# Swaps in a minibinder against a Saccharibacillus response regulator

The target is a response regulator from Saccharibacillus, or possibly one domain of it.

Target: MPEQPLQVLYVEDDRSSMLLMRHIFRKKLPGIELLEAATAEEGVAIARSTFPALILTDIYLPGLDGFAMIQKMREYPETRNIPLWAVSASVMKADLDKGEQAGFERYIRKPISTRVLVALLEERLGSKKETGNEI

Starting binder: SDKEEAQYKKNVKIVRAAFKKFNKENPKAANRVKKLLGGDKKYKQAIEDMIDAFANLMVFDDEYEDSMRDVFVDAGGSKSEFKKFIKLVKQQ

Predicted structure:
Amino acid sequence: MPEQPLQVLYVEDDRSSMLLMRHIFRKKLPGIELLEAATAEEGVAIARSTFPALILTDIYLPGLDGFAMIQKMREYPETRNIPLWAVSASVMKADLDKGEQAGFERYIRKPISTRVLVALLEERLGSKKETGNEI
Amino acid sequence: SDKEEAQYKKNVKIVRAAFKKFNKENPKAANRVKKLLGGDKKYKQAIEDMIDAFANLMVFDDEYEDSMRDVFVDAGGSKSEFKKFIKLVKQQ
Repeated sequence: MPEQPLQVLYVEDDRSSMLLMRHIFRKKLPGIELLEAATAEEGVAIARSTFPALILTDIYLPGLDGFAMIQKMREYPETRNIPLWAVSASVMKADLDKGEQAGFERYIRKPISTRVLVALLEERLGSKKETGNEI
Repeated sequence: SDKEEAQYKKNVKIVRAAFKKFNKENPKAANRVKKLLGGDKKYKQAIEDMIDAFANLMVFDDEYEDSMRDVFVDAGGSKSEFKKFIKLVKQQ
């Protein structure tokens, strides 16, 4: 059985945002494989076949949006427990409340901060256990 | 923050102007990359993608010049062409 690298799926229709995320993972997070989807439909299909450890999704996608995506992910046993983080230019209280009710674990503000995103991903995906956190 | 967002927006303008000037001053490089990417439309799209990514890196990446070079080269530019490009960015 091959030992699978940690995989993170990013669902984003904006090419510049995907280019940035691709660079962040390649340069700052080389131990994590980035999977890319341009639509929520593609994202659901990839998640169901690869079982990523975490999904980052833009909320405002053409077609099915990020809210519809998380709802579909919860419909399938293989994907219902995958944590999803929302990525949004808007962080108004109403958007945050809506995301919490939909089950997003975290919100990431655009424009994406490389420093913040790397820190959050390293914390969430547990690359090192020097403090013996918990469990 | 509001300060970081304002700087990001300023950087978009800086980077866009730098690409415009770079393409004017380096038409052979621009034509080579256009052919590599499959035409003018794909080249213009790559430029737009890089403008937003570079504007972000300049605010949020401590090694932004190295990061910009990697992205620029991945898109088909050379390291020597990046040296010319980054100089135009810094002259803003």

All structures and binding effects here are model predictions, and experiments might show something different.

## Candidate 1: E4D/M50F/N56Y

Q: Going by predicted binding, would I regret ordering E4D/M50F/N56Y?

A: Probably; predicted binding is much worse than in the template, the best design so far and initially the starting binder. There, binder E4 forms a salt bridge with target R115, M50 grazes target L19, and N56 lies against target L20 while hydrogen-bonding to the I112 backbone. The candidate has no reliable pose. Tyrosine may be too bulky to replace that asparagine, but any of the swaps could be responsible.

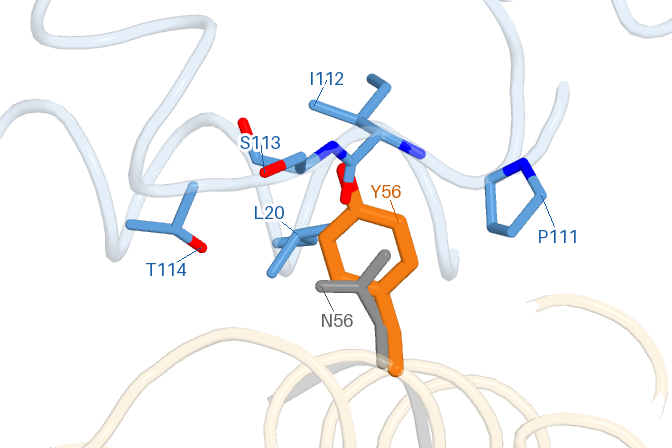
N56Y overlaid on the template's pose near target L20 and P111 to T114, with the old side chain gray, the new one orange and target residues blue. Here and below, any dashes link polar atoms that lie close in one sampled model; the text counts only contacts that most of the models share.

## Candidate 2: E5V/F60M

Q: Does E5V/F60M give better predicted affinity than the template has?

A: No, far poorer. Binder E5, in helix 1, has no lasting target contact, whereas F60, in helix 3, rests on target S113 and hydrogen-bonds through its backbone to R115. Losing the ring may unsettle this patch, though the candidate cannot be placed with confidence.

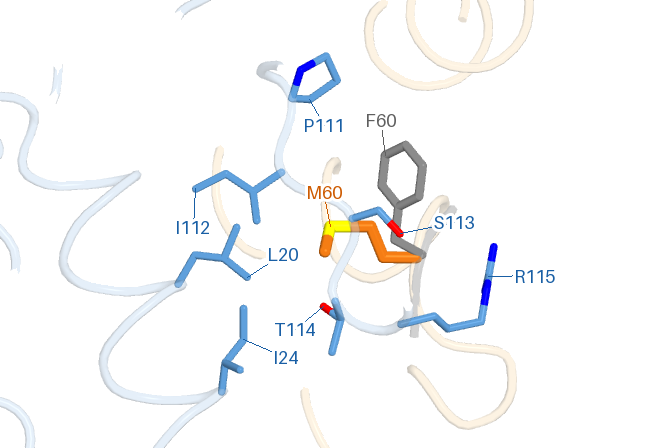
F60M overlaid on the template's pose near target L20, I24 and P111 to R115.

## Candidate 3: E48K/V59Y

Q: Is E48K/V59Y predicted to compromise recognition of the target?

A: Yes, severely. Binder E48 makes no steady contact and V59 only brushes target R115, so the old contacts explain little, and no dependable new pose emerges. Reversing a charge might disfavor approach to the target's basic residues.

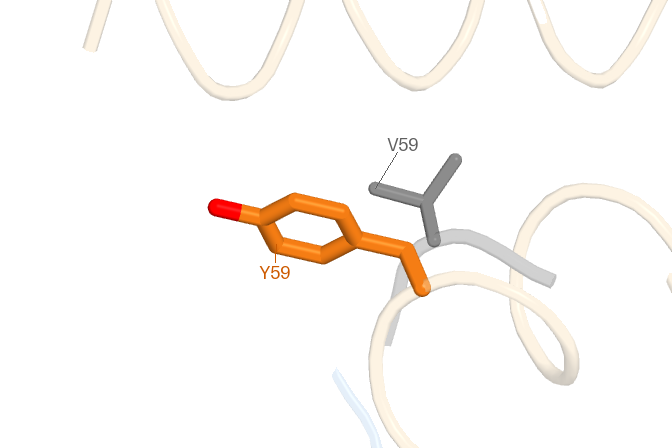
V59Y, with no target residue near enough to draw.

## Candidate 4: L57F/D70S

Q: Will L57F/D70S let the binder engage the target more strongly in the model?

A: No, less strongly, and the pose is uncertain. Binder L57 sits against target L20, and D70, in helix 4, pairs with target K27. A rigid ring may fit poorly beside that leucine, while serine cannot form the salt bridge.

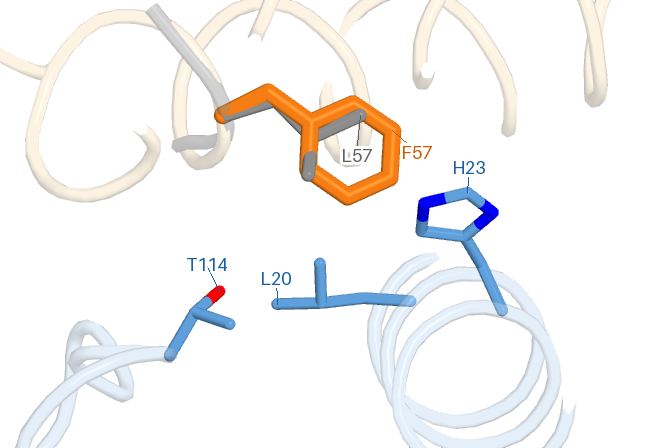
L57F overlaid on the template's pose near target L20, H23 and T114.

## Candidate 5: Q45L/M50A

Q: Would Q45L/M50A be expected to bind better or worse than the template?

A: Much worse. Binder Q45 leans on target R15, and M50 just reaches target L19. Leucine removes a polar group beside the arginine, and alanine might weaken the binder's internal packing, but without a trustworthy pose both are guesses.

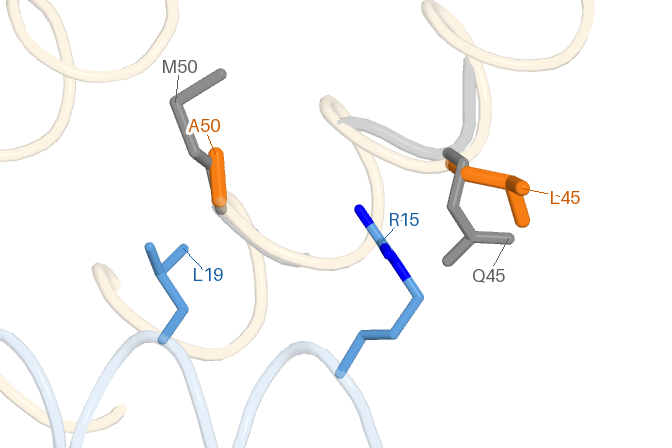
Q45L/M50A overlaid on the template's pose near target R15 and L19.

## Candidate 6: E25D/A46L/G77F

Q: Is E25D/A46L/G77F a weaker or stronger predicted partner for the target?

A: Weaker, it appears, with no settled pose. None of these binder positions steadily touches the target, so contacts do not explain it. Enlarging A46 in helix 3 or replacing the loop glycine could strain the fold.

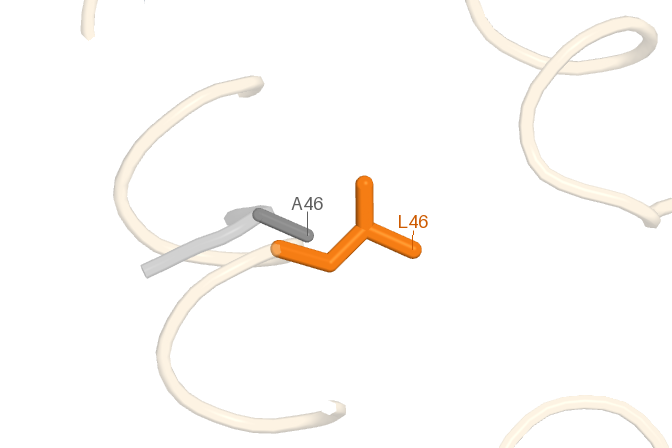
A46L, with no target residue within drawing range.

## Candidate 7: E48T

Q: Is E48T something I'd regret ordering, as far as modelled binding goes?

A: No, predicted binding improves, and this becomes the template. Neither glutamate nor threonine at this helix 3 position holds a target contact, and binder D52 even loses its hydrogen bond to target S16. The contacts leave the gain unexplained.

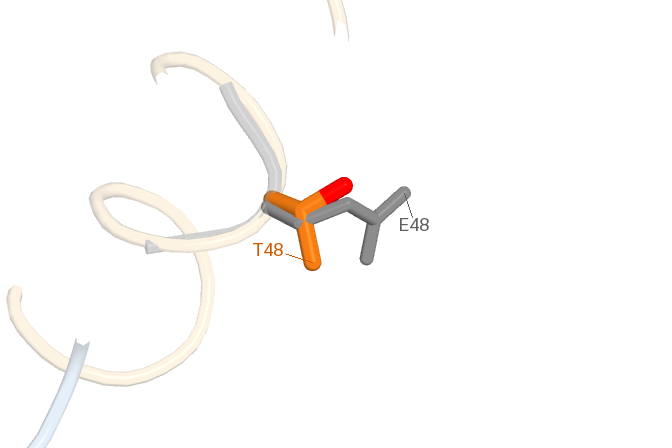
E48T, with no target residue close enough to show.

## Candidate 8: L57E/D61I

Q: Does L57E/D61I raise computed affinity above the template's?

A: No, it falls sharply, and the placement becomes unreliable. Binder L57 contacts target L20, and loop residue D61 forms a salt bridge with target K28. The swaps put a charge at a nonpolar contact and remove one from an ion pair, either of which could be costly.

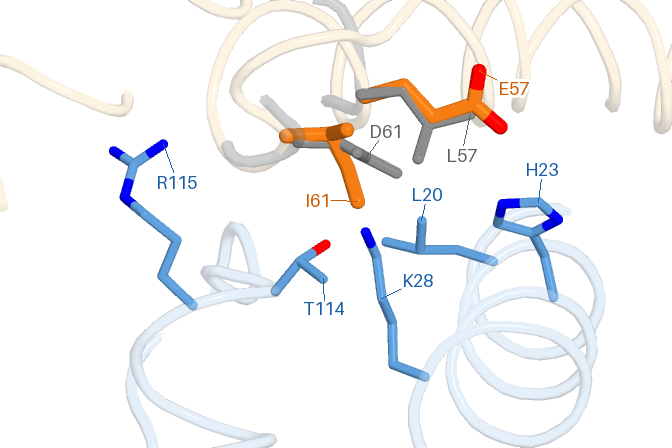
L57E/D61I overlaid on the template's pose near target L20, H23, K28, T114 and R115.

## Candidate 9: D49E/V59M/S67D

Q: Does D49E/V59M/S67D compromise recognition in the model?

A: Yes, predicted recognition suffers. Binder D49 touches target R15 and S16 and forms a salt bridge with R15. The backbone of binder V59 hydrogen-bonds to target R115, and binder S67 to target H23. Glutamate keeps the charge at 49, so its extra length may matter, but no firm pose separates this from the other swaps.

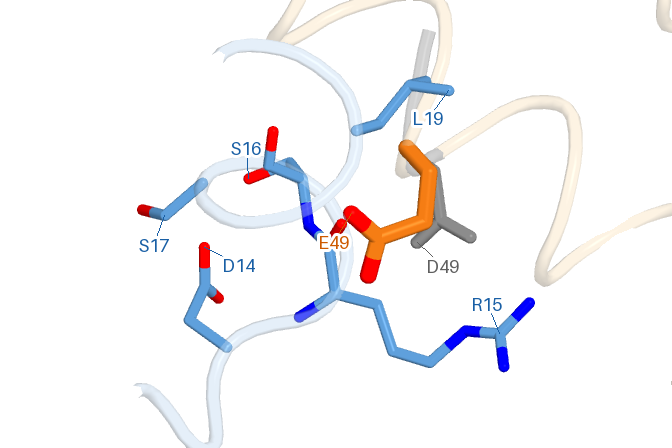
D49E overlaid on the template's pose near target D14, R15, S16, S17 and L19.

## Candidate 10: E63D/D70N

Q: Is E63D/D70N expected to let the binder engage more strongly?

A: No, far less strongly, with no credible pose. Binder E63 reaches from a loop to pair with target K28, while D70 only skims target H23 and K27 in this template. Shortening one acid and neutralizing the other may weaken attraction to the lysines.

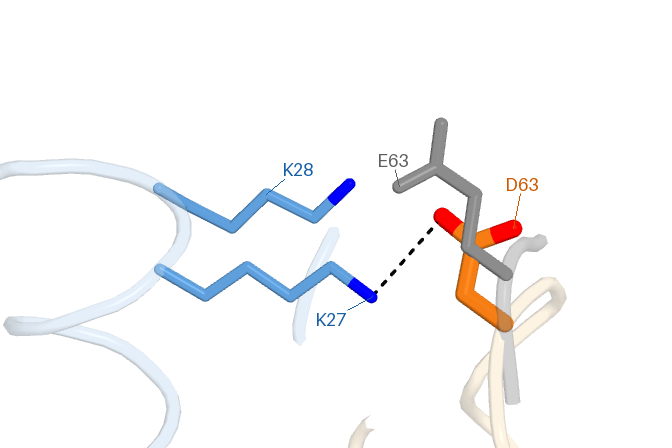
E63D beside target K27 and K28.

## Candidate 11: F60M

Q: Would F60M alone bind better or worse than the template, by prediction?

A: Much worse, and the model cannot place it securely. Binder F60 covers target P111 and S113, with a backbone hydrogen bond to R115. This lone swap shows that methionine is a poor substitute in this template, perhaps because it lacks the ring's broad, rigid surface.

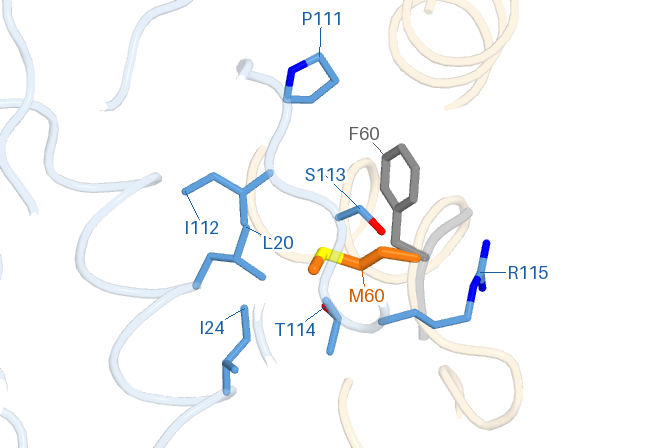
F60M overlaid on the template's pose near target L20, I24 and P111 to R115.

## Candidate 12: E5V/T48E/L57M

Q: Is E5V/T48E/L57M a weaker or stronger partner in the model?

A: Much stronger, it appears, and it becomes the template. Binder V5 settles against target P111, which E5 only grazed. Binder M57 keeps leucine's contact with target L20 and adds H23, plausibly because its flexible chain reaches farther. Position 48 returns to glutamate, still without steady contact, and binder F60 loses its backbone hydrogen bond to target R115. Better nonpolar contact may explain the gain, but no swap is isolated.

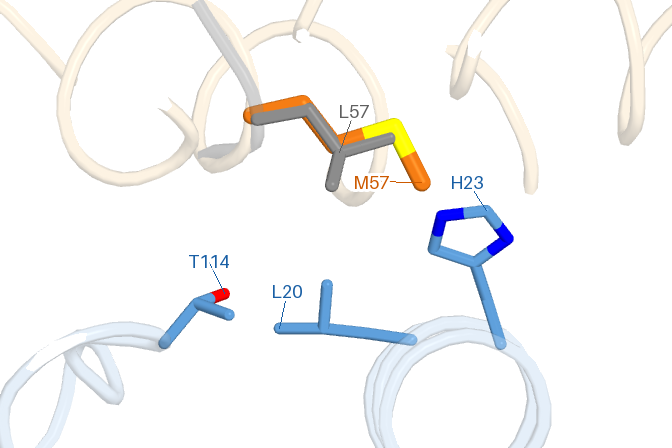
L57M beside target L20, H23 and T114.

## Candidate 13: E25K/F60M

Q: Judging by predicted binding, would ordering E25K/F60M be a regret?

A: Probably; predicted binding drops steeply and the pose is unresolved. Binder E25 has no persistent target contact, while F60 lies against target P111 and S113. Given candidate 11, methionine is the likelier cause, though the charge reversal may contribute.

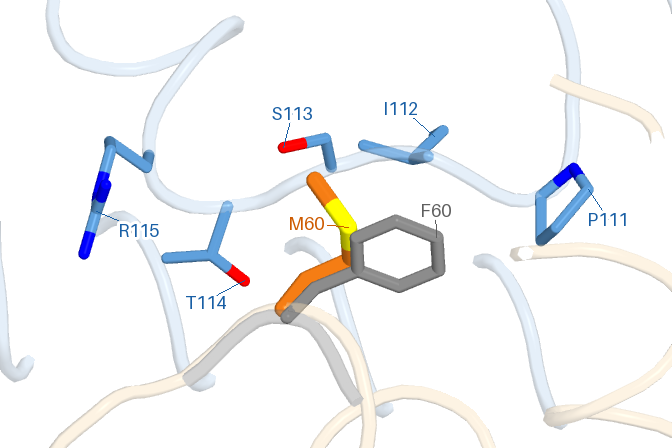
F60M overlaid on the template's pose near target P111 to R115.

## Candidate 14: D52G/F60M

Q: Does D52G/F60M give better computed affinity than the template has?

A: Yes, far better, and it becomes the template. Binder M60 keeps the ring's contacts with target P111 and S113, adds I112, and makes a backbone-to-backbone hydrogen bond with T114. Binder G52 hardly meets target S16, which D52 pressed against. The backbones of binder E48 and D49 now hydrogen-bond to S16, and binder A53 gains target L20. Binder V5 loses target P111, D49 loses its packing against S16, and D61 loses its salt bridge to target K28.

Removing the side chain at 52 may let helix 3 reseat so that methionine fits. That would square with the earlier F60M candidates, which all kept D52, but D52G is never tested alone.

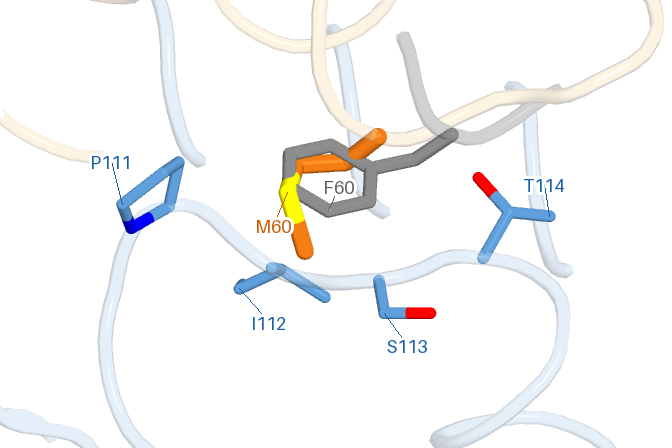
F60M beside target P111, I112, S113 and T114.

## Candidate 15: E4M/D49N/N56P

Q: Does E4M/D49N/N56P compromise predicted recognition?

A: Yes, badly, leaving no convincing pose. Binder E4 only brushes target P111, but D49 pairs with target R15, and N56 contacts target L20 and P111 and hydrogen-bonds to the I112 backbone. Asparagine at 49 has no charge for the salt bridge, while proline at 56 cannot donate that hydrogen bond and may kink helix 3.

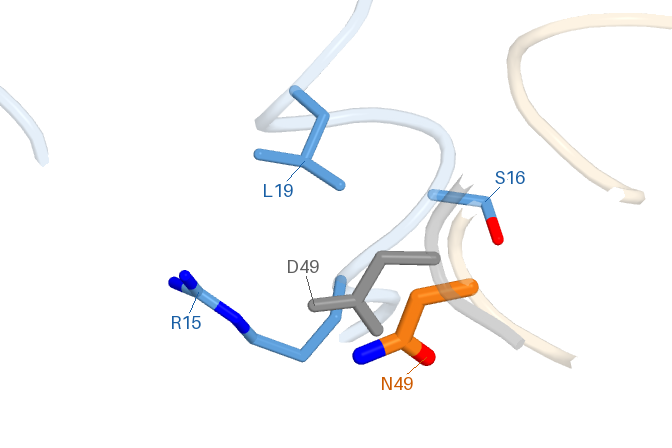
D49N beside target R15, S16 and L19.

## Candidate 16: G52Q/M60T

Q: Will G52Q/M60T strengthen modelled engagement with the target?

A: No, it weakens it greatly. Binder Q52 contacts target S16 more fully than glycine does, yet the backbone hydrogen bonds from binder E48 and D49 to S16 vanish. Binder T60 keeps target P111, I112 and the T114 hydrogen bond but loses S113, and binder Y8 leaves P111. Glutamine may prop the helix away, and threonine may be too short.

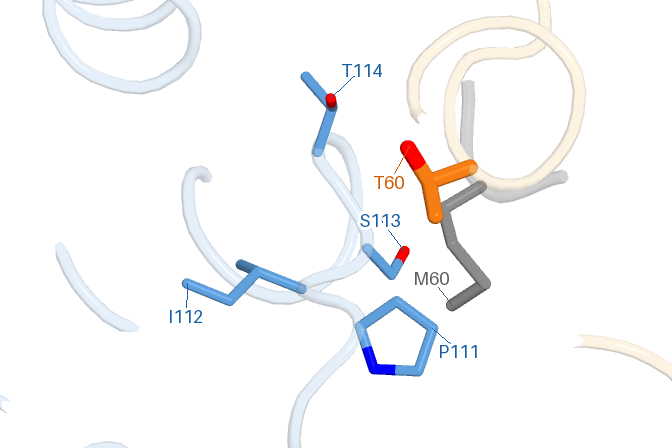
M60T beside target P111, I112, S113 and T114.

## Candidate 17: Q45R/A53V/D61H

Q: Would Q45R/A53V/D61H be predicted to bind better or worse than the template?

A: Far worse, with its position left in doubt. Binder Q45 meets target R15, A53 nestles against target L19 and L20, and D61 touches target T114. Arginine may repel R15, valine may crowd the leucines, and histidine removes an acid near basic target residues. Their shares cannot be separated.

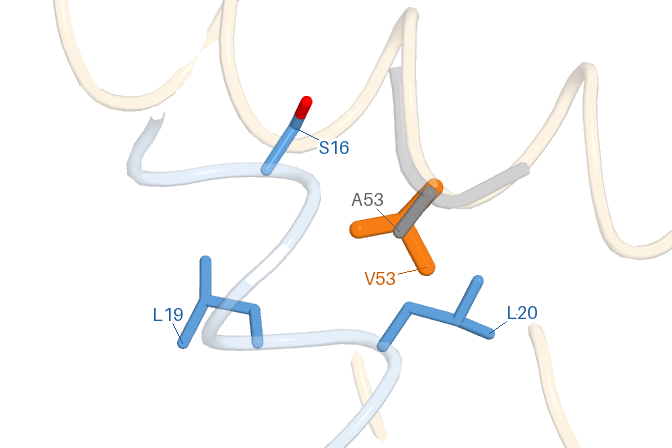
A53V beside target S16, L19 and L20.

## What the target wants from a binder

The best design is candidate 14, which carries E5V/D52G/L57M/F60M relative to the start. It is predicted to bind far better, with a confidently modelled interface.

Final binder: SDKEVAQYKKNVKIVRAAFKKFNKENPKAANRVKKLLGGDKKYKQAIEDMIGAFANMMVMDDEYEDSMRDVFVDAGGSKSEFKKFIKLVKQQ

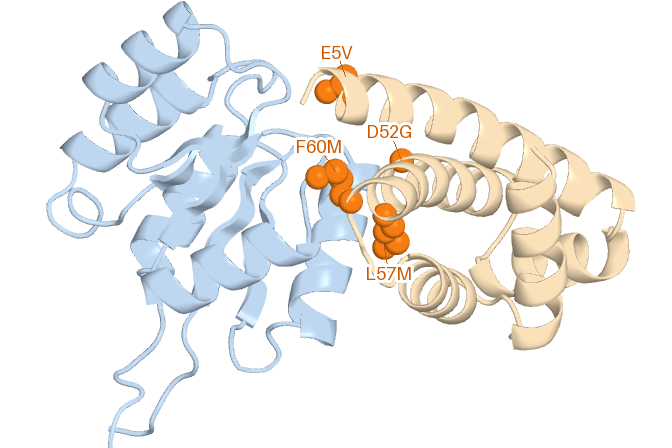
The final complex, with the target pale blue, the binder pale orange and side chains that differ from the start as orange spheres.

The predictions favor a close-fitting, largely nonpolar center: small binder A53, flexible M57 and V71 against target L19, L20 and H23. Binder Y8, V59 and M60 cover target P111, with M60 extending along that loop and N56 hydrogen-bonding to its backbone. Methionine at 60 is favored only alongside glycine at 52; with aspartate there, phenylalanine does better.

Around this center, the predictions favor acids facing bases, with binder D49 at target R15, E63 at K28 and D70 at K27, plus neutral polar binder Q45 at target R15 and S67 at H23.

They disfavor candidates that add bulk at binder 52, 53 or 56, put proline at 56, a ring or charge at 57 or threonine at 60, or resize or neutralize those acids. These cautions come from combined swaps, so each is tentative on its own.